Changing a nanobody against thioredoxin

The target is thioredoxin from Oscillospiraceae: MIVNLDKNSFKTAIQSEKPILVDFWASWCAPCMMQGEILHQLDEKYPDLQIGKVNVDENRELAMQFRVDSIPTMILFKNNKPLELLIGLRPTDALLELFKKHGASV

The starting nanobody, numbered sequentially rather than by an antibody scheme: QVQLQESGGGLVQAGGSLRLSCAASGRTGSIKFMGWFRQAPGKEREFVAAVGLKDGSTYYADSVKGRFTISRDNAKNTVFLQMNSLKPEDTAVYYCAGIQLPESYSADRGSNYWGKGTQVTVSS

Backbone model:
């Protein structure tokens, strides 16, 4: 499932005992739009994977907190801990392997 | 400095075909992908297709898979989008993009290169 996150829903989402991939993006960012389509296709095939999207222009405090200096940047969280940092575009199979690595059911 | 020039747009009947071209010129060495995005009236710009300039890998939006084919010529700085089995839903302005990775966020706009766009209209 893909959900849009703000400051408050982000705090709740990353507490999950299941891994959640958080995508930091902006509407003017071409590779972010590519990554968004990849995430959409991943979610359609594996709807139980948790994916959050943070628009950095609407959530500048979150972007600053996690020192997001380039986009797309994705961070995998579990139990309130950042587990993986991905800078730049990643294909579906690379993302799926990170979810599996951190205990997601395929 | 990269300049992108699209061509090949137009009016076509549903079920028809068009071929878009995009020529890149200038300092192209930092571009990792070239691709196509589209924007219909009242909608956000969306990804259509891209090709990796080093490895030739291709990516397609689900809405165009099997109907559109992205390719690159031997001169390496021109990409094509062959658009078959066109539907009225494909009506949009199509933008060529040169995609660098990663993009710096510190400015209020991205560092990717965009063409001016070419109109594609598919009539029913």

Every structure here is computed, and every binding outcome is inferred from those structures, with nothing measured.

1. Problem: The starting design is the first incumbent. Its Ala50 rests on target Met34, Glu103 lies against target Cys29 and Pro31, and Ser106 grazes target Asp69. Would the Ala50Ser, Glu103Lys, Ser106Gly mutant be predicted to bind less well? Solution: Yes, less well. Ser50 and Lys103 keep the old contacts, including a backbone hydrogen bond from position 103 to target Ile71, while Gly106 makes no lasting contact. These small differences do not explain the decline.

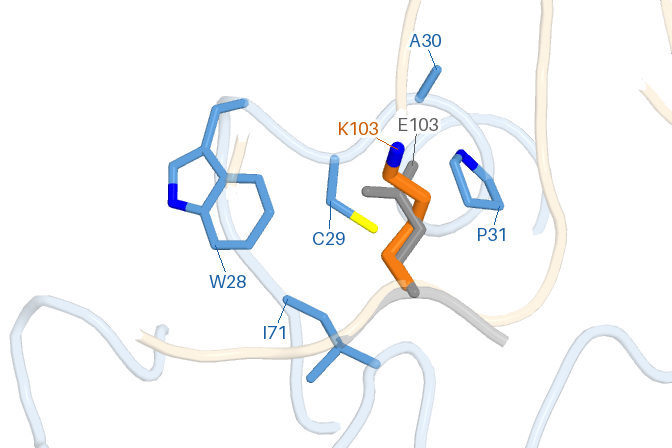
Glu103Lys near target Cys29, Pro31 and Ile71, with the old side chain gray, the new one orange and target residues blue. Throughout, dashed lines are the polar contacts of just the one model drawn; the text follows the consensus of the predictions, so the two can differ.

2. Problem: Binder Phe33 covers target Met34 and Leu89, Ile99 meets target Ala30 and Pro31, and Gly110 skims target Trp28. Tyr105 nestles among target Trp28, Val56, Ala63 and Ile71, hydrogen bonding to the Val56 and Asp69 backbones. Is the prediction for Phe33Tyr, Ile99Lys, Tyr105Thr and Gly110Asn better, worse or a tie? Solution: Far worse. No reliable complex emerges. Placing charged lysine against nonpolar residues and shrinking Tyr105 are both plausible causes.

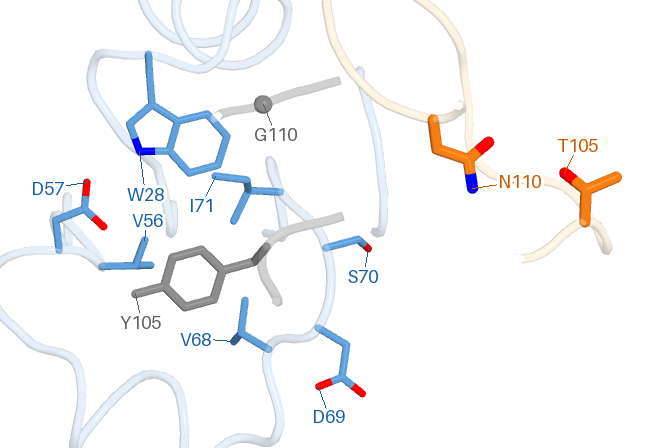
Tyr105Thr and Gly110Asn overlaid on the earlier pose, near target Trp28, Val56 and Asp69.

3. Problem: Binder Leu101 touches target Pro31, Ser104 brushes target Trp28, Asp69 and Ser70, Tyr105 sits by target Val56, and Asp108 has no regular partner. What is the predicted outcome of Leu101Ile, Ser104Pro, Tyr105Ser and Asp108Glu? Solution: A large reduction, again without a trustworthy placement. Serine offers little nonpolar surface, and proline may distort the CDR3 loop between its backbone bonds to the target, but neither is tested alone.

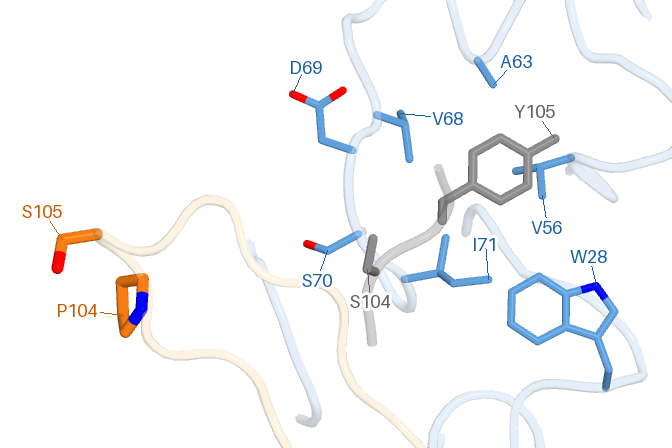
Tyr105Ser and Ser104Pro overlaid on the earlier pose, near target Trp28, Val56 and Ser70.

4. Problem: Binder Phe33 spans target Met34 and Leu89, Ala107 holds no steady contact, and Asn112 just reaches target Ala30 and Pro31. Do Phe33Thr, Ala107Phe and Asn112His improve predicted binding? Solution: No, it gets much worse. Phe107 reaches target Val56, Val68, Asp69 and Ile71, and His112 bonds to the target's Trp28 backbone. However, Thr33 loses Leu89, and binder Pro102 and Glu103 give up packing. The loop appears to shift, so new contacts come at the expense of old ones.

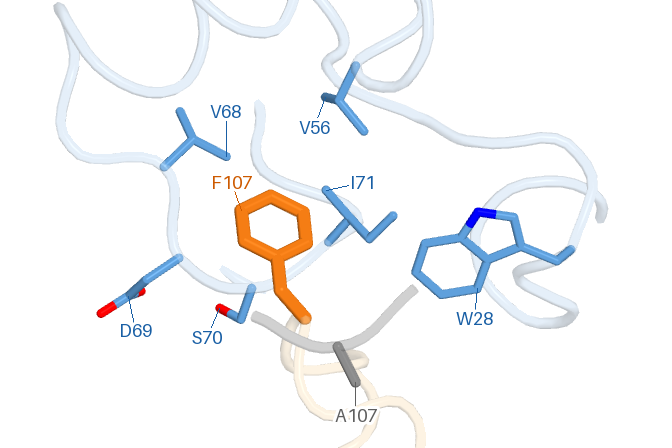
Ala107Phe beside target Val56, Val68, Asp69 and Ile71.

5. Problem: Binder Pro102 presses against target Ser70 and Ile87. Is Pro102Ser predicted to be enhancing, neutral or detrimental? Solution: Strongly enhancing, and this mutant becomes the incumbent. Ser102 itself touches the target only lightly, but neighboring Leu101 leaves target Pro31 and forms a backbone hydrogen bond with target Leu89. Removing proline's ring probably lets the loop settle into that pairing.

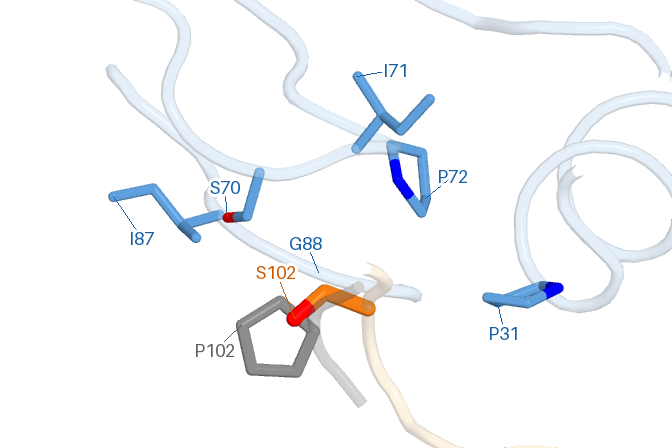
Pro102Ser among target Ser70, Pro72, Ile87 and Gly88.

6. Problem: Binder Ala50 meets target Met34, Glu103 meets target Cys29 and Pro31, and Tyr105 meets target Trp28 and Val56. Arg109 now lies on target Trp28 and forms a salt bridge with target Asp57. Should we worry about Ala50Thr, Glu103Asn, Tyr105Phe and Arg109Tyr? Solution: Yes, binding is predicted to worsen greatly. The local packing survives, and Phe105 even extends it, but the salt bridge and Tyr105's hydrogen bond to Val56 disappear. Binder Ala61 also leaves target Glu37. Any of these losses could contribute.

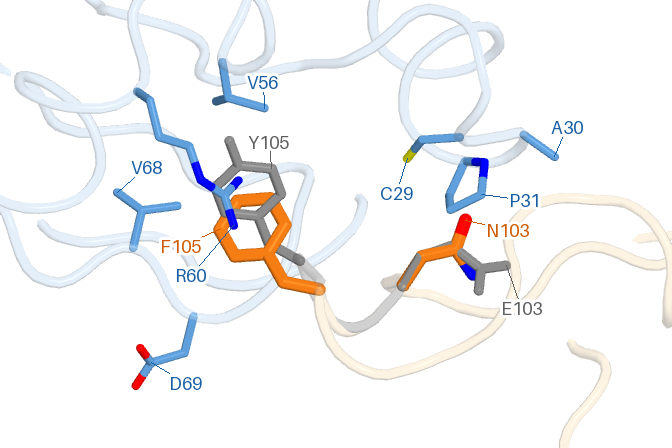
Tyr105Phe and Glu103Asn near target Cys29, Pro31, Val56 and Asp69.

7. Problem: Binder Phe33 rests on target Met34 and Leu89, Glu103 on target Cys29 and Pro31, and Tyr105 on target Trp28 and Val56. Would Phe33Tyr, Glu103Ile and Tyr105Arg be expected to bind less well than the incumbent? Solution: No, about as well, so the incumbent stays. Tyr33 keeps both partners, and Ile103 keeps Cys29. Arg105 lies along target Val56 and Ala63 and bonds to the target's Val68 backbone. Its long carbon chain may stand in for the ring.

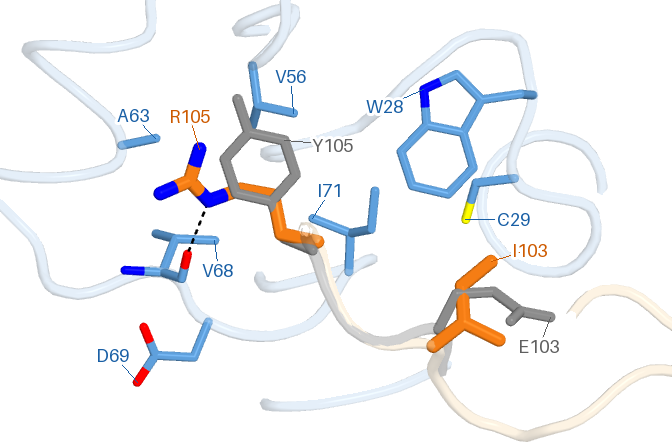
Tyr105Arg and Glu103Ile near target Cys29, Val56, Ala63 and Val68.

8. Problem: Binder Ala107 has no consistent partner on the target. Should the prediction for Ala107Arg be tagged better, worse or tie? Solution: Tie, and the change is dropped. Arg107 finds no partner either, so its charge presumably stays in the solvent.

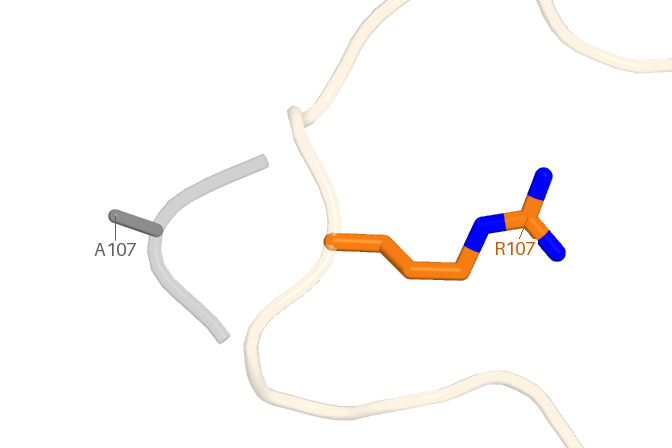
Ala107Arg, with no target residue near enough to draw.

9. Problem: Binder Tyr105 contacts target Trp28 and Val56 and hydrogen bonds to the Val56 and Asp69 backbones. What does Tyr105Ile do to predicted binding? Solution: There is no meaningful shift, and the incumbent stands. Ile105 loses Trp28 and the bond to Val56, but fits against target Val56, Val68, Asp69 and Ile71 and keeps the Asp69 backbone pairing. Nonpolar packing seems to compensate, making the ring dispensable.

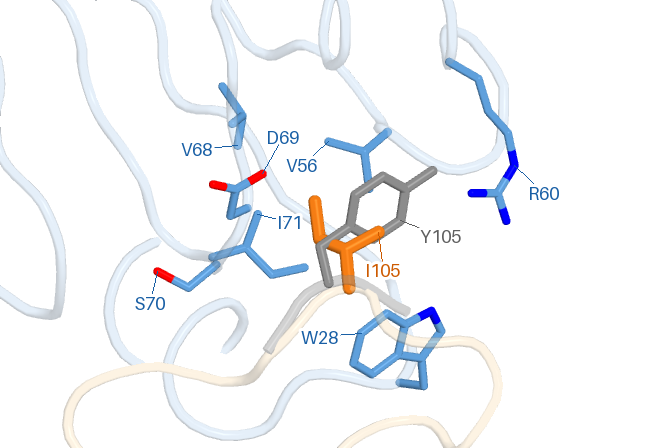
Tyr105Ile among target Val56, Val68, Asp69 and Ile71.

10. Problem: Binder Ser104 grazes target Trp28, Asp69 and Ser70, Arg109 pairs with target Asp57, and Asn112 now bonds to the target's Trp28 backbone. Do Ser104Asn, Arg109Tyr and Asn112Ile raise predicted binding? Solution: No, it falls sharply, and the binder cannot be placed with confidence. Tyrosine cannot form the salt bridge, and isoleucine's side chain cannot hydrogen bond, so losing both polar links may unsettle the loop.

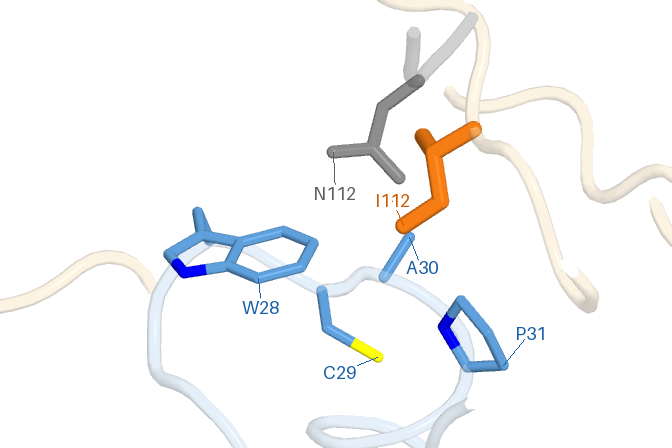
Asn112Ile overlaid on the earlier pose, beside target Trp28, Ala30 and Pro31.

11. Problem: Binder Glu103 lies on target Cys29 and Pro31, Tyr105 lies on target Trp28 and Val56, and Asp108 makes no stable contact. How would you classify the predicted effect of Glu103Ile, Tyr105Ile and Asp108Gly on affinity? Solution: Enhancing, and all three changes enter the incumbent. Ile103 adds target Trp28, Ile105 fits as in mutant 9, and Gly108 skims Trp28, though Leu101 stops packing against target Leu89. Since Tyr105Ile alone ties, the gain likely involves the other changes, perhaps by putting a nonpolar side chain on a nonpolar patch or shedding negative charge near target Asp57 and Asp69.

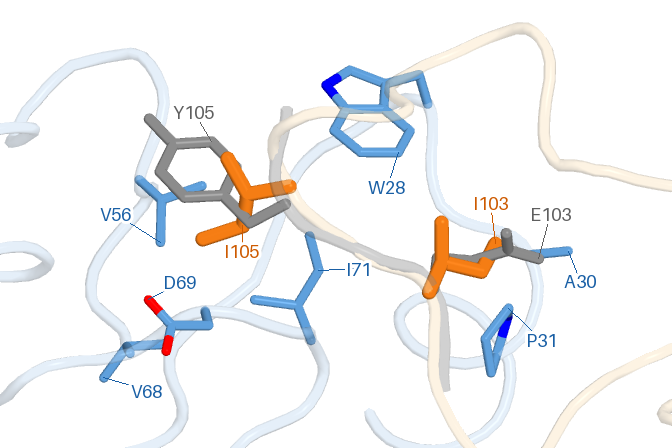
Tyr105Ile and Glu103Ile near target Trp28, Pro31, Val56 and Ile71.

12. Problem: Binder Gln100 brushes target Pro31 and Leu89, and Ser104 brushes target Trp28, Asp69 and Ser70. Arg109 now only rests on Trp28, and Ser111 has no steady partner. Might Gln100Pro, Ser104Arg, Arg109Pro and Ser111Gly wreck binding? Solution: No, they are predicted to enhance it, and all are carried forward. Pro100 settles on Pro31 and Pro109 keeps Trp28, while Arg104 and Gly111 add no firm contact and Ile103 loses target Cys29. The prolines may hold the loop in a useful shape, though no single change can be credited.

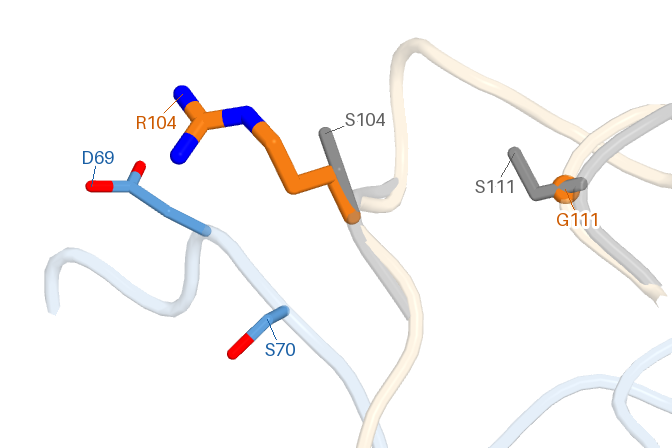
Ser104Arg and Ser111Gly, shown with target Asp69 and Ser70.

13. Problem: Binder Tyr59, in CDR2, leans on target Met34 and Ile38. Would Tyr59Phe be predicted to bind less well than the incumbent? Solution: No, about as well, and it is not kept. Phe59 holds both contacts and also touches target Glu37 and Gln41. The hydroxyl appears unnecessary against this helix.

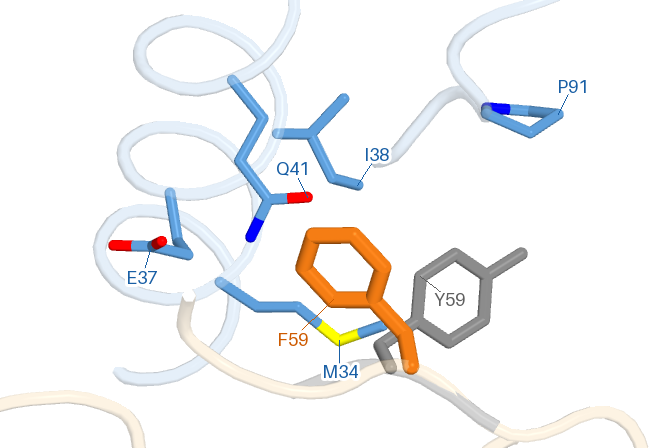
Tyr59Phe against target Met34, Glu37, Ile38 and Gln41.

14. Problem: Binder Tyr59 covers target Met34 and Ile38, Ser102 lightly touches the target around Ser70 and Gly88, and Arg104 grazes target Trp28, Asp69 and Ser70. Are Tyr59Ile, Ser102His and Arg104Asn computed to be better, worse or a tie? Solution: A tie, leaving the incumbent in place. Ile59 and Asn104 keep the old contacts, while His102 hydrogen bonds to Ser70 and packs against target Ile87 and Gly88. That histidine is tolerated suggests mutant 5 gains more from losing proline than from acquiring serine.

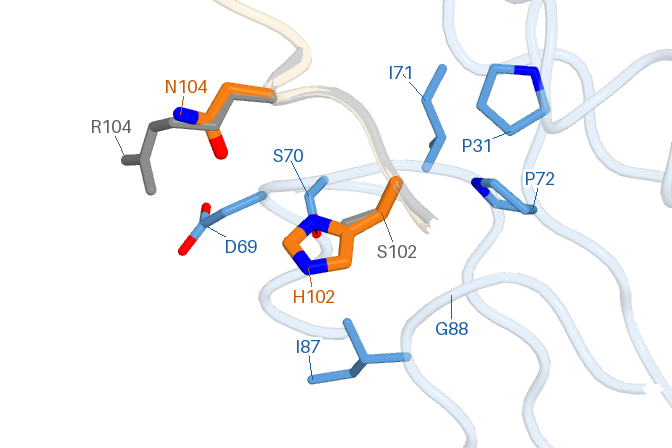
Ser102His and Arg104Asn near target Asp69, Ser70, Ile87 and Gly88.

15. Problem: Binder Leu53, in CDR2, makes no lasting contact with the target. What is the expected outcome of Leu53Val? Solution: No meaningful shift, so leucine stays. Val53 also remains clear of the target, which probably explains the indifference.

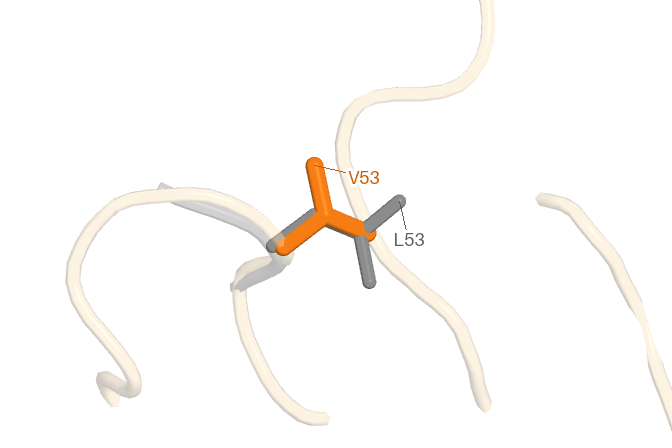
Leu53Val, with no target residue within drawing range.

16. Problem: Binder Ile103 sits on target Trp28 and Pro31, Gly108 skims Trp28, and Asn112 bonds to the backbones of target Trp28 and Ala30. Do Ile103Leu, Gly108Asn and Asn112Arg improve predicted binding? Solution: No, it worsens. Leu103 keeps its partners and adds target Cys29, and Asn108 still only grazes Trp28. Arg112, however, loses its hold on the target, and binder Phe47 leaves target Met33. The missing hydrogen bonds are a likely cost, arginine perhaps being too long to make them.

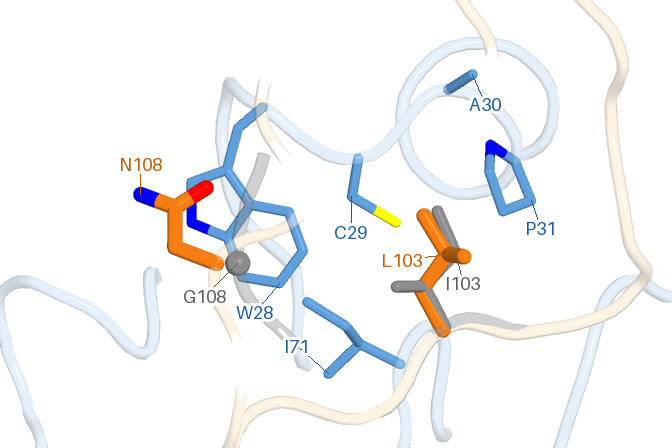
Ile103Leu and Gly108Asn near target Trp28, Cys29 and Pro31.

17. Problem: Binder Phe33 and Ala50 share target Met34, with Phe33 also on target Leu89. Pro109 rests on target Trp28, and Asn112 bonds to the target backbone there. Are Phe33Trp, Ala50Ser, Pro109Leu and Asn112Val predicted to be enhancing, neutral or detrimental? Solution: Detrimental. Trp33, Ser50 and Leu109 keep the same partners, but Val112 merely leans on Trp28, and binder Asp62 loses a hydrogen bond to target Gln41. Extra packing elsewhere seems not to repay the lost bonds.

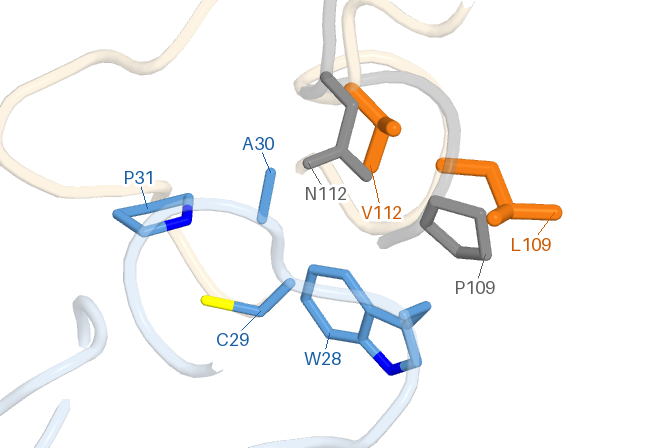
Asn112Val and Pro109Leu near target Trp28, Ala30 and Pro31.

18. Problem: Binder Phe33 bridges target Met34 and Leu89, Ile103 contacts target Trp28 and Pro31, and Pro109 also contacts Trp28. Are Phe33Ile, Ile103Gln and Pro109Ile cause for concern? Solution: Yes, binding is predicted to worsen markedly. Ile109 keeps Trp28, but Gln103 trades it for target Cys29 and a bond to the target's Ala30 backbone. Binder Phe47 and Pro100 also lose packing. Ile33, like Thr33 earlier, misses Leu89, suggesting that a ring is needed to reach it.

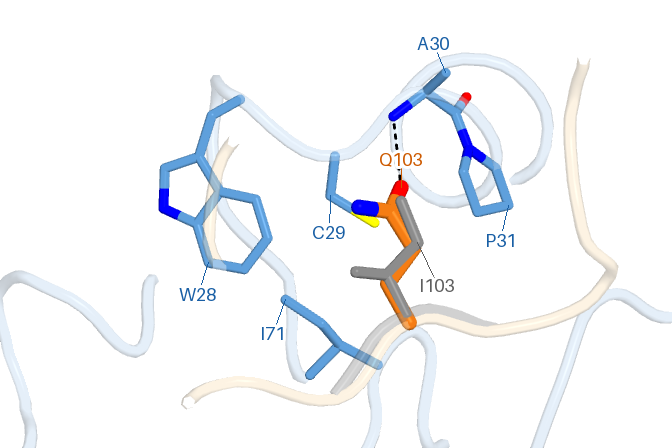
Ile103Gln beside target Trp28, Cys29, Ala30 and Pro31.

The best design is mutant 12, predicted to bind far better than the start, with a confidently modelled interface. It carries Gln100Pro, Pro102Ser, Glu103Ile, Ser104Arg, Tyr105Ile, Asp108Gly, Arg109Pro and Ser111Gly, all in CDR3.

Its sequence is: QVQLQESGGGLVQAGGSLRLSCAASGRTGSIKFMGWFRQAPGKEREFVAAVGLKDGSTYYADSVKGRFTISRDNAKNTVFLQMNSLKPEDTAVYYCAGIPLSIRISAGPGGNYWGKGTQVTVSS

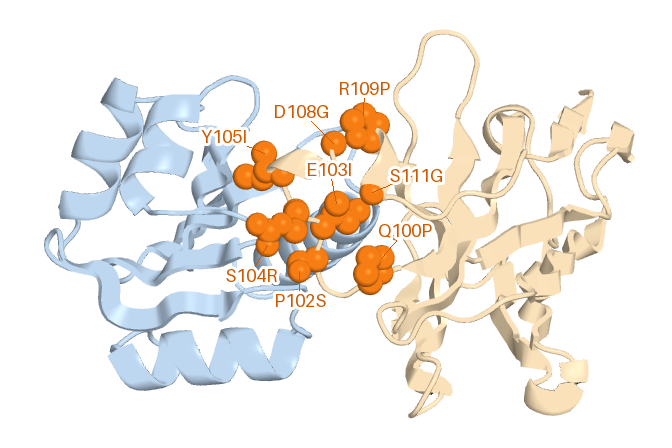
The whole final complex, with the target pale blue, the binder pale orange and side chains that differ from the start as orange spheres.

For this target, the predictions favor a CDR3 whose backbone pairs with the target's loops: binder positions 101, 103 and 105 bond to target Leu89, Ile71 and Asp69, respectively. Removing proline at 102 gives the clearest gain. Nonpolar side chains suit the surrounding surface, with binder Ile103 on target Trp28 and Pro31, Ile105 by target Val56, Val68 and Ile71, Pro100 on Pro31, and Pro109 on Trp28. Binder Asn112 supplies a short polar link to the target backbone.

Along the target helix from Ala30 to Gln41, the predictions favor keeping binder Phe33, Phe37, Phe47, Ala50, Ile99 and Trp114 as nonpolar cover, with Asp62 and Lys65 bonding to Gln41. Binder position 59 accepts several hydrophobic residues, while 53 and 107 each tolerate a change that stays off the target.

The predictions disfavor a nonaromatic residue at binder position 33, serine or threonine at 50 or 105, and replacing Asn112. These warnings all come from mutants with several changes, so each remains an inference.